# Fitting a helical minibinder to a dirigent protein

A surface made of β-strands and loops poses an awkward chemical problem. At this site on the target, a dirigent protein, greasy valines and a phenylalanine sit among serines, glycines and charged side chains. A binder has to cover the nonpolar parts while offering partners to the polar groups it takes out of water.

Here we follow a ranked series of variants of a 65-residue, three-helix minibinder, each made from the running best and compared with it. All structures and effects on binding come from a prediction model, not from laboratory measurements.

Target sequence: MVKQYPHYLFAVNSGKESVQDENGNWTESQESVELVSMCREETNGRGSEVQVAGGTFYRFTSLIQLPKGASRVEVGTSVFVAGNADGSGVRVQGRVLKFDVGQIHSRLWI

Starting binder: SEVMELFAQIFKALIRMQDFPELDPQYEQGVREYNAAMAYGPRAKIRALRELRDALRAYVRAAAQ

Predicted complex (target, then binder):
């Protein structure tokens, strides 16, 4: 049985700016990752380009297919794709070039 | 959690290293070290991830000067 979405997409959440604790001291912002969705990562073997906002074309590293209803990921967000839900077996990483919502699935290029 | 924070720090550094082609060998090694560290037991994993984060950030700092 072949999984349609055998990989896992993680996005880096922006940390808050400095946060004041109970004593009035400032602490550094924290960043964390979240598991966004299962996905299928497809390497760009042909060297194809994708047109982004503003009309510029960029050669992408991978196309990432997402199931219907997956949360949007903002362009410019740092992401990585792993073979396992615990984040091990990393396959690719990059900044999101484009996010496209389709009727059946969404697509993300890095 | 500390692990999720370390992931964020490591992958932001790795992605930033892609902006510096002279760091391609260190970038490739960093990805390998991450995947190797993820196979360790919990305490050893955390130690290895902290060391990796620090090393990757140092490469970025030096390249961005």
């Amino acid at each position: 049985m072949v999984k349609q979405y055998p990989h896992y997409l993680f996005a880096v959440n922006s940390g808050k700016e400095s946060v004041q604790d109970e004593n009035g001291n400032w602490t550094e912002s924290q960043e964390s990752v979240e598991l966004v969705s299962m996905c299928r990562e497809e390497t760009n073997g042909r060297g194809s380009e994708v047109q982004v906002a503003g009309g510029t074309f960029y050669r992408f590293t991978s196309l990432i297919q997402l199931p219907k209803g997956a949360s949007r990921v903002e362009v410019g967000t740092s992401v990585f794709v792993a073979g396992n839900a615990d984040g091990s077996g990393v396959r690719v990483q990059g900044r999101v070039l484009k996010f496209d919502v389709g009727q059946i699935h969404s697509r993300l290029w890095i | 959690s500390e692990v999720m924070e370390l992931f964020a720090q490591i992958f932001k550094a790795l992605i930033r290293m892609q902006d510096f082609p002279e760091l391609d060998p260190q970038y490739e090694q960093g990805v390998r070290e991450y995947n190797a560290a993820m196979a360790y037991g919990p305490r050893a994993k955390i130690r290895a991830l902290r060391e990796l984060r620090d090393a990757l950030r140092a490469y970025v700092r030096a390249a961005a000067q």

In the starting model, the binder's first helix lies across the target's strands, while its second reaches the target loop running from Gly87 to Val90. All mutations are in the binder.

## 1. F7Y/K12H

Both mutations fall in helix 1, where Phe7 rests on the target's Val33, and Lys12 touches target Val12 and forms a salt bridge with target Glu31. Per the model, F7Y/K12H probably lowers affinity for the target sharply.

The variant has no reliable bound position, so its contacts are unknown. A shorter, mostly neutral histidine may lose the salt bridge, and tyrosine may bring a hydroxyl into a nonpolar contact, but the two effects cannot be separated.

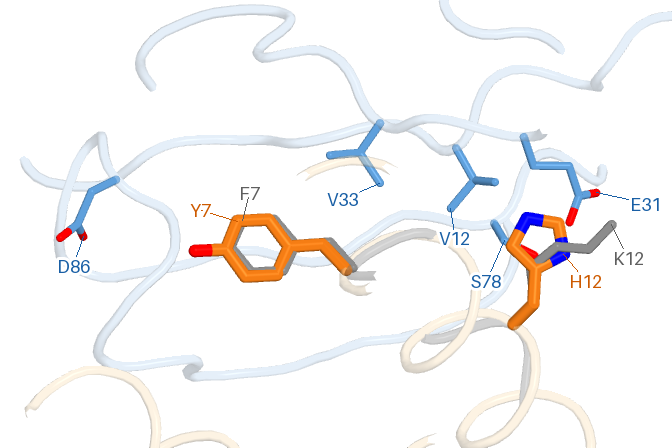
F7Y/K12H overlaid on the earlier pose near target Val12, Glu31 and Val33, with old side chains in gray, new ones in orange and target residues in blue. These views use one predicted model apiece and draw its polar contacts as dashes; a bond that most other predictions lack is treated as absent in the text.

## 2. Y27E

Tyr27, in helix 2, lies against the target's Gln93 and hydrogen-bonds to it. On this prediction, Y27E would make binding much weaker.

The model cannot place this variant with confidence. Glutamate can accept a hydrogen bond but offers less packing surface and adds a charge, a trade that this particular sequence apparently cannot absorb.

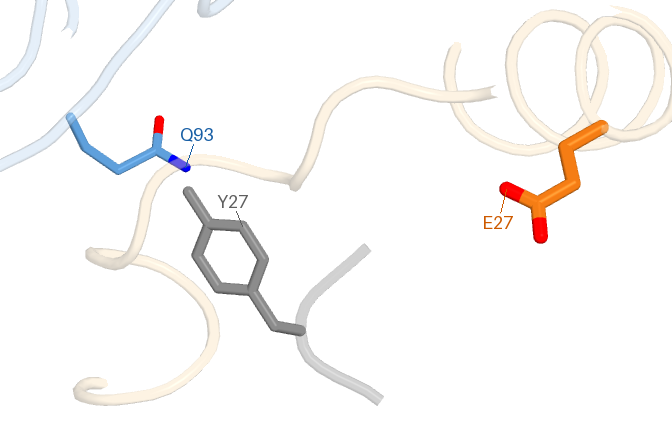
Y27E overlaid on the earlier pose beside target Gln93.

## 3. M38Y

Further along helix 2, Met38 leans on Ser88 in the target's loop. According to the prediction, the M38Y variant binds the target far worse than the running best.

No dependable complex emerges. One plausible reading is that flexible methionine follows the loop's contour in a way that a broad, rigid ring cannot.

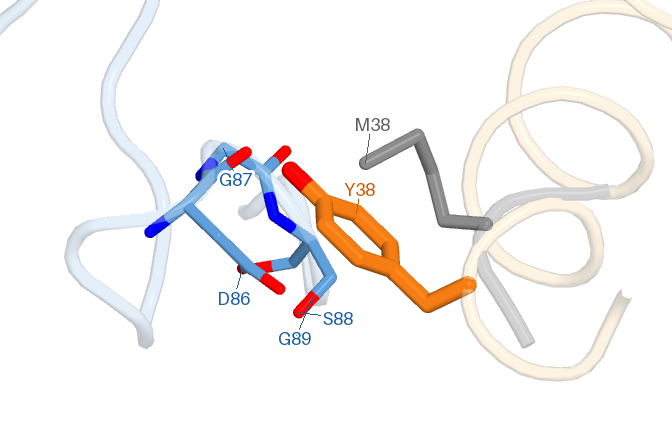
M38Y overlaid on the earlier pose, with target Asp86 through Gly89.

## 4. D24K

Asp24 sits at the beginning of helix 2 and has no lasting contact with the target. Lysine reverses its charge. With D24K on the binder, predicted binding rises greatly, and this variant becomes the running best.

Lys24 makes no steady contact either, so contacts do not explain the gain. The change might act through longer-range electrostatics or the binder's own conformation.

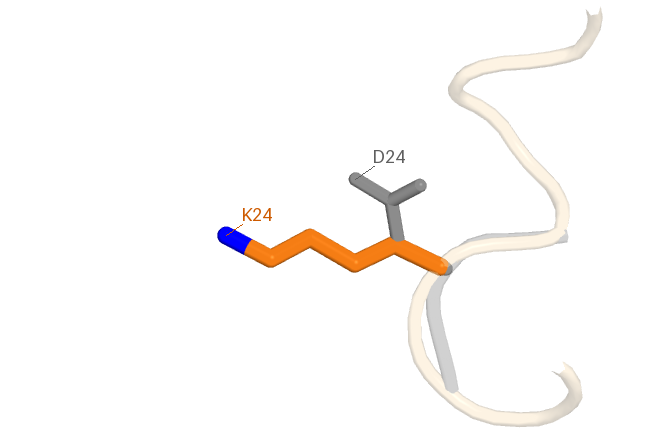
D24K, with no target residue close enough to draw.

## 5. E5R

Glu5, in helix 1, lies against the target's Gln30, and arginine again turns a negative charge positive. Versus the running best, E5R is predicted to bind better, so it is carried forward with D24K.

Arg5 only grazes target Glu31, while the binder's Asn35 gains packing against target Val90. Since the target's Glu28 is also nearby, a positive side chain may simply suit this acidic stretch better, even without a salt bridge.

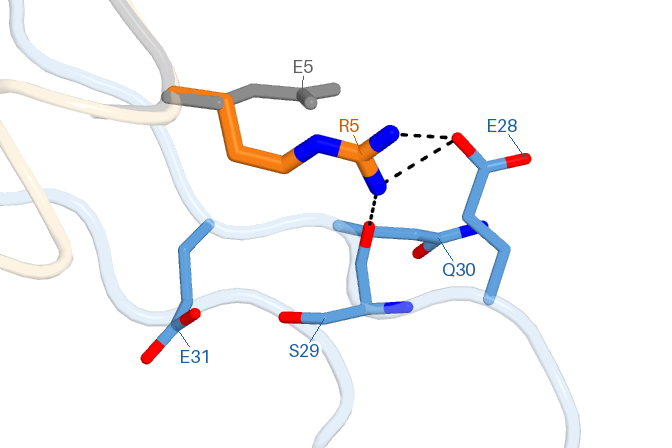
E5R beside target Glu28, Ser29, Gln30 and Glu31.

## 6. N35H/M38N

In helix 2, Asn35 nestles against the target's Gly89 and Val90 and hydrogen-bonds to their backbone, while Met38 touches target Ser88. Per the model, N35H/M38N probably causes a large drop in affinity.

The bound arrangement becomes uncertain. Changing two neighbouring contacts may loosen the hold on the loop, though this pair alone cannot say which mutation matters more.

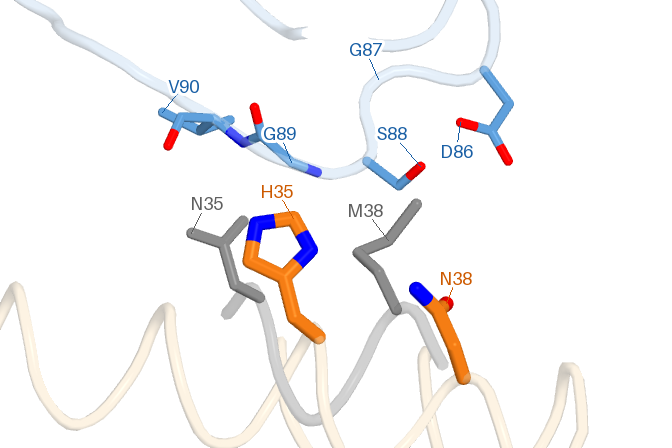
N35H/M38N overlaid on the earlier pose, with target Asp86 through Val90.

## 7. I15L/N35S

Ile15, in helix 1, fits against the target's strands at Ser78, Gln93, Gly94 and Arg95. The binder's Asn35 holds the loop backbone. On this prediction, I15L/N35S would make binding far weaker.

The model offers no trustworthy contacts. Both swaps look mild, but leucine branches at a different carbon from isoleucine, and serine has less reach than asparagine. Either could spoil a close fit.

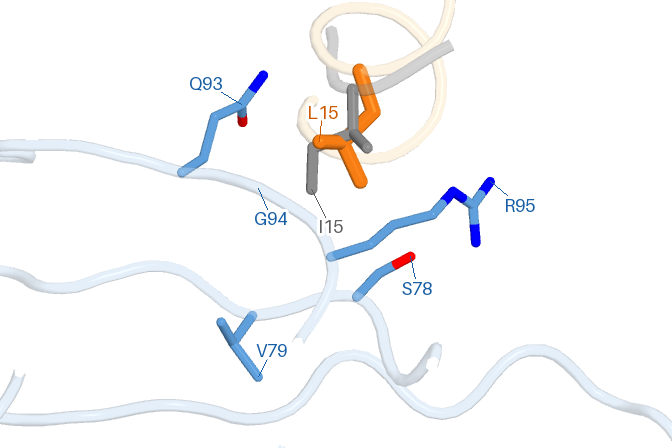
I15L among target Ser78, Val79, Gln93, Gly94 and Arg95.

## 8. M38H

Histidine now replaces Met38, the helix 2 residue resting on target Ser88. According to the prediction, the M38H variant binds much worse than the running best.

It finds no convincing position on the target. Tyrosine and histidine have each been costly here as single mutations, suggesting that the loop prefers methionine's pliable, nonpolar chain to a ring bearing polar atoms.

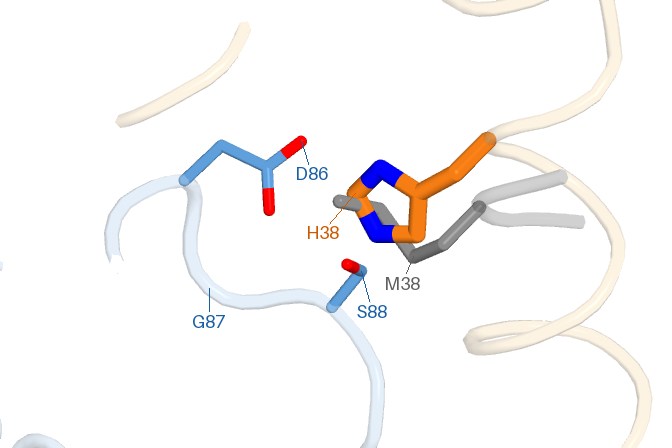
M38H beside target Asp86, Gly87 and Ser88.

## 9. M4L/D19V

These positions lie at opposite ends of helix 1. Met4 brushes the target's Ser32 and Val33, and Asp19 forms a salt bridge with target Arg95. With M4L/D19V on the binder, predicted binding falls steeply against the running best.

The complex is too uncertain to read. Valine cannot form a salt bridge, which makes D19V the natural suspect, but it has not been changed alone.

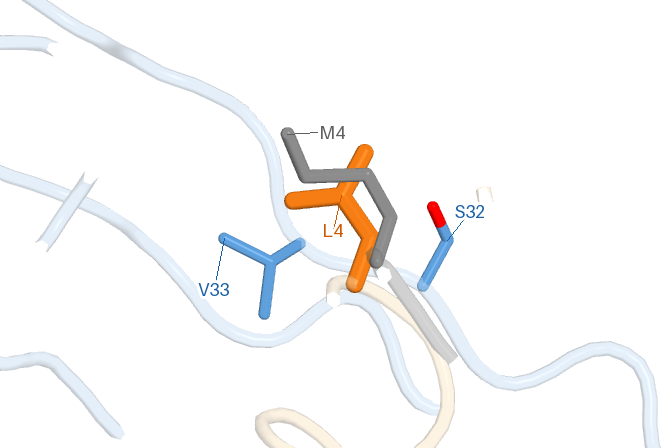
M4L overlaid on the earlier pose near target Ser32 and Val33.

## 10. I15E/N35V

Glutamate replaces Ile15, which covers the target's strands around Gly94, and valine replaces Asn35, which bonds to the backbone of target Gly89 and Val90. Versus the running best, I15E/N35V is expected to bind far worse.

No reliable binding geometry is found. Burying a charge against the strands could be expensive, and valine's side chain cannot hydrogen-bond to the loop. Either or both may be responsible.

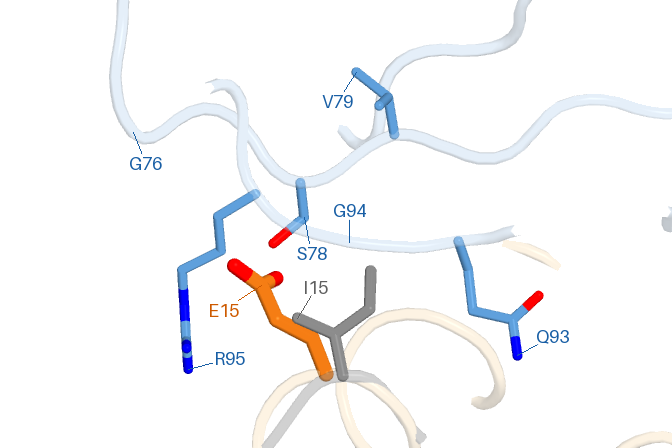
I15E overlaid on the earlier pose, with target Ser78, Gln93, Gly94 and Arg95.

## 11. F7M/Y27E

Phe7 in helix 1 touches target Val33, while Tyr27 in helix 2 both packs against target Gln93 and hydrogen-bonds to it. Per the model, F7M/Y27E probably boosts affinity for the target. Both mutations join D24K and E5R in the running best.

Met7 keeps the contact with target Val33 and also reaches the target's Phe80 and Gly87. Glu27 retains a hydrogen bond to target Gln93, and the binder's Val31 now meets target Val90.

Y27E alone was strongly unfavourable in the starting design. Methionine's wider contacts may compensate, or the two earlier charge reversals may make a glutamate easier to accommodate. Neither mutation can take sole credit, and the effect of Y27E appears to depend on its company.

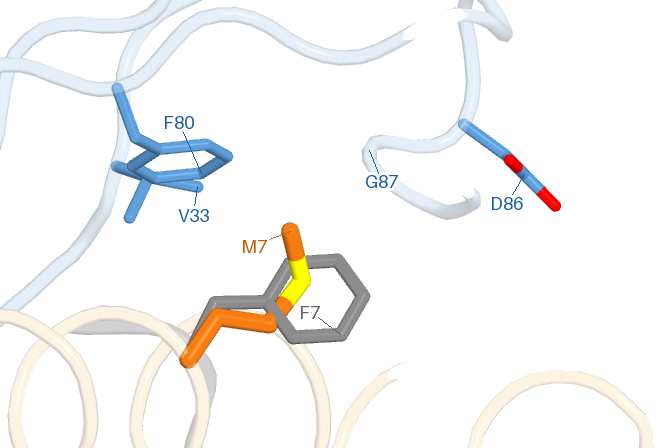
F7M among target Val33, Phe80, Asp86 and Gly87.

## 12. A55L

Ala55 belongs to helix 3 and makes no steady contact with the target. On this prediction, A55L would leave binding about the same, so the running best stands.

Leucine does not engage the target either, although the binder's Tyr34 loses its packing against target Gly87. Extra bulk away from the interface seems to offer little.

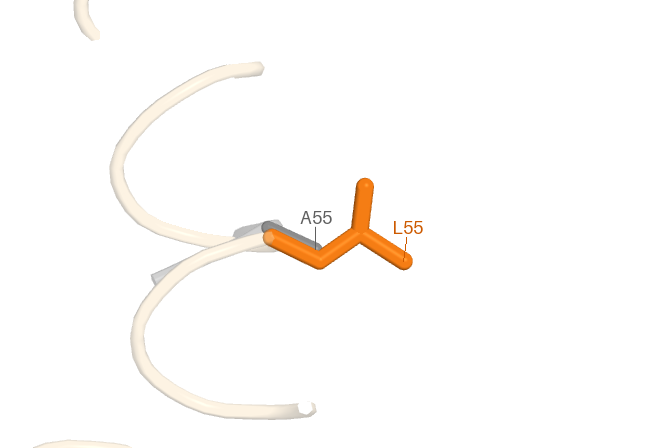
A55L, with no target residue near enough to show.

## 13. K24R/N35D

In helix 2, Lys24 has no regular target partner, whereas Asn35 touches target Gly89 and Val90 and bonds to their backbone. According to the prediction, the K24R/N35D variant binds about as well as the running best, and it is not kept.

Arg24 preserves the positive charge, still without steady contact. Asp35 bonds to both backbone positions but packs only against target Gly89, and the binder's Met7 loses touch with target Phe80 and Gly87. Aspartate's resemblance to asparagine probably preserves enough of the fit.

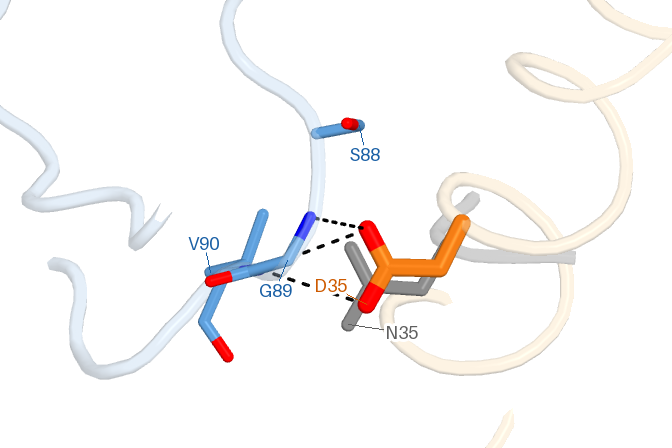
N35D beside target Ser88, Gly89 and Val90.

## 14. F11H

Phe11, in the middle of helix 1, sits against the target's Phe80, Val90 and Gln93. With F11H on the binder, predicted binding is roughly flat, and the running best is unchanged.

His11 still meets target Phe80 and Val90. The binder's Leu14 picks up target Gln93 and its Gln9 touches target Glu31, while its Met7 loses target Phe80. A smaller ring may suffice when neighbours take up the slack.

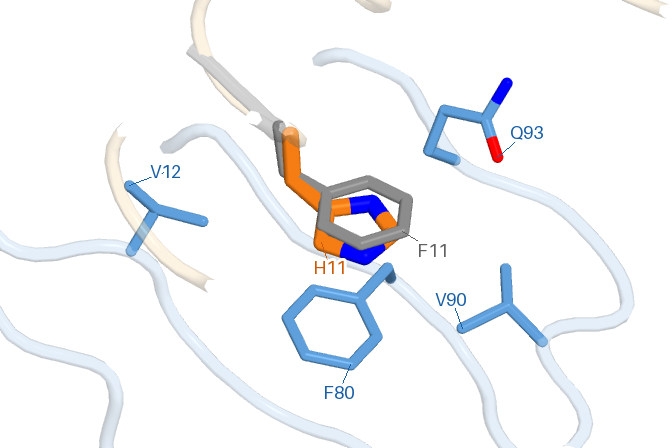
F11H among target Val12, Phe80, Val90 and Gln93.

## 15. N35H

Histidine replaces Asn35, the binder's link to the backbone of target Gly89 and Val90, this time alone. Versus the running best, N35H is computed to bind about equally well and is not carried forward.

His35 touches both target residues and keeps the backbone bond to Val90, though the binder's Val31 loses its contact there. This tolerance points toward M38N as the trouble in variant 6, with the caveat that the surrounding sequence has since changed.

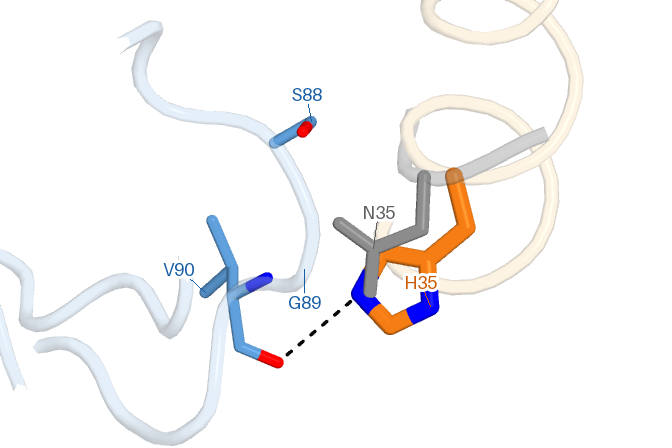
N35H beside target Ser88, Gly89 and Val90.

## 16. M4L

In the running best, Met4 of helix 1 rests on target Val33. Per the model, M4L probably does little to affinity, so methionine stays.

Leu4 only skims target Ser32 and Val33, and the binder's Met7 loses target Phe80. This edge of the interface seems forgiving, which adds to the suspicion of D19V in variant 9, although that was a different background.

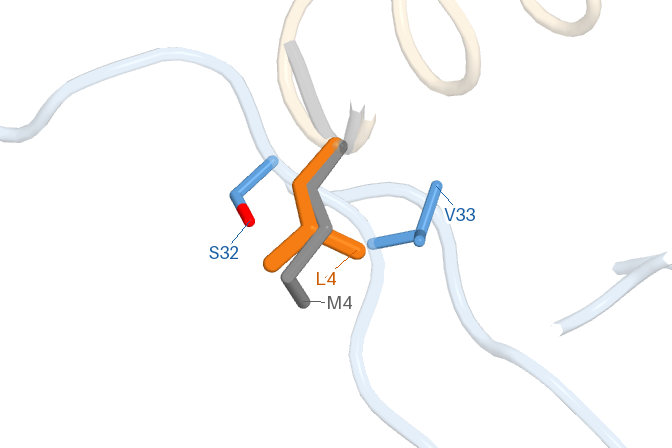
M4L near target Ser32 and Val33.

## 17. N35D

Aspartate alone replaces the binder's Asn35, which packs and hydrogen-bonds at target Gly89 and Val90. On this prediction, N35D would make binding essentially no different, and it is not kept.

As in variant 13, the backbone bonds survive, packing against target Val90 goes, and the binder's Met7 loses target Phe80 and Gly87. The match suggests that K24R was hiding neither a gain nor a loss there.

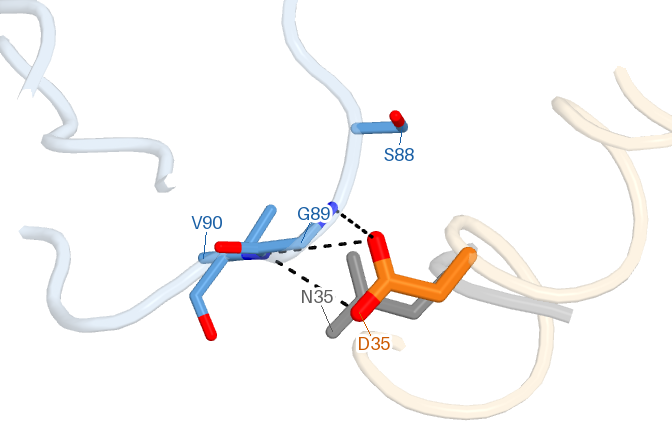
N35D with target Ser88, Gly89 and Val90.

## What the target wants

The overall best is variant 11, carrying E5R/F7M/D24K/Y27E. It is predicted to bind far better than the start, with a confidently modelled interface.

Final binder: SEVMRLMAQIFKALIRMQDFPELKPQEEQGVREYNAAMAYGPRAKIRALRELRDALRAYVRAAAQ

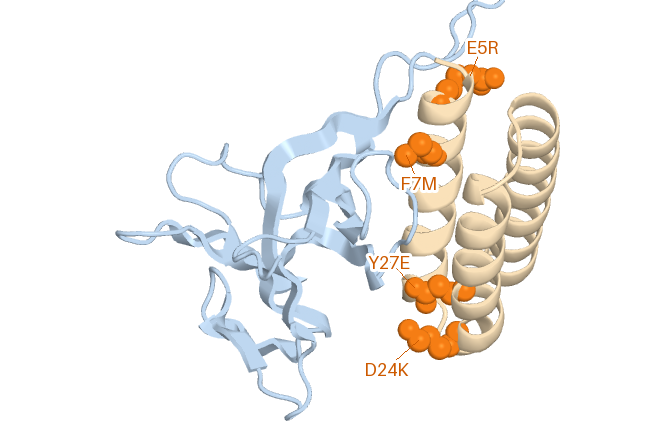
The whole final complex, with the target in pale blue, the binder in pale orange and the side chains changed by E5R/F7M/D24K/Y27E as orange spheres.

The predictions favor a first helix with a nonpolar face flanked by matched charges. Met7 spans target Val33, Phe80 and Gly87, Phe11 covers target Phe80, Val90 and Gln93, and Ile15 lies on the strands around target Gly94. The binder's Lys12 and Asp19 form salt bridges with target Glu31 and Arg95 respectively, while its Gln9 and Gln18 hydrogen-bond to target Glu31 and the backbone of target Gln93. Leucine is tolerated at binder position 4, as is histidine at 11.

On helix 2, they favor hydrogen bonds to the target loop's backbone, supplied by Tyr34 and by asparagine, aspartate or histidine at position 35, with Met38 against target Ser88. Glu27 can partner target Gln93, but fared well only alongside the other retained mutations. Positive residues are preferred to acidic ones at binder positions 5 and 24, despite little or no direct contact.

The clearest thing to avoid, by these predictions, is tyrosine or histidine at binder position 38. Replacing the binder's Lys12, Ile15 or Asp19 also looks risky, although each was changed only together with another residue, so their individual importance remains an inference.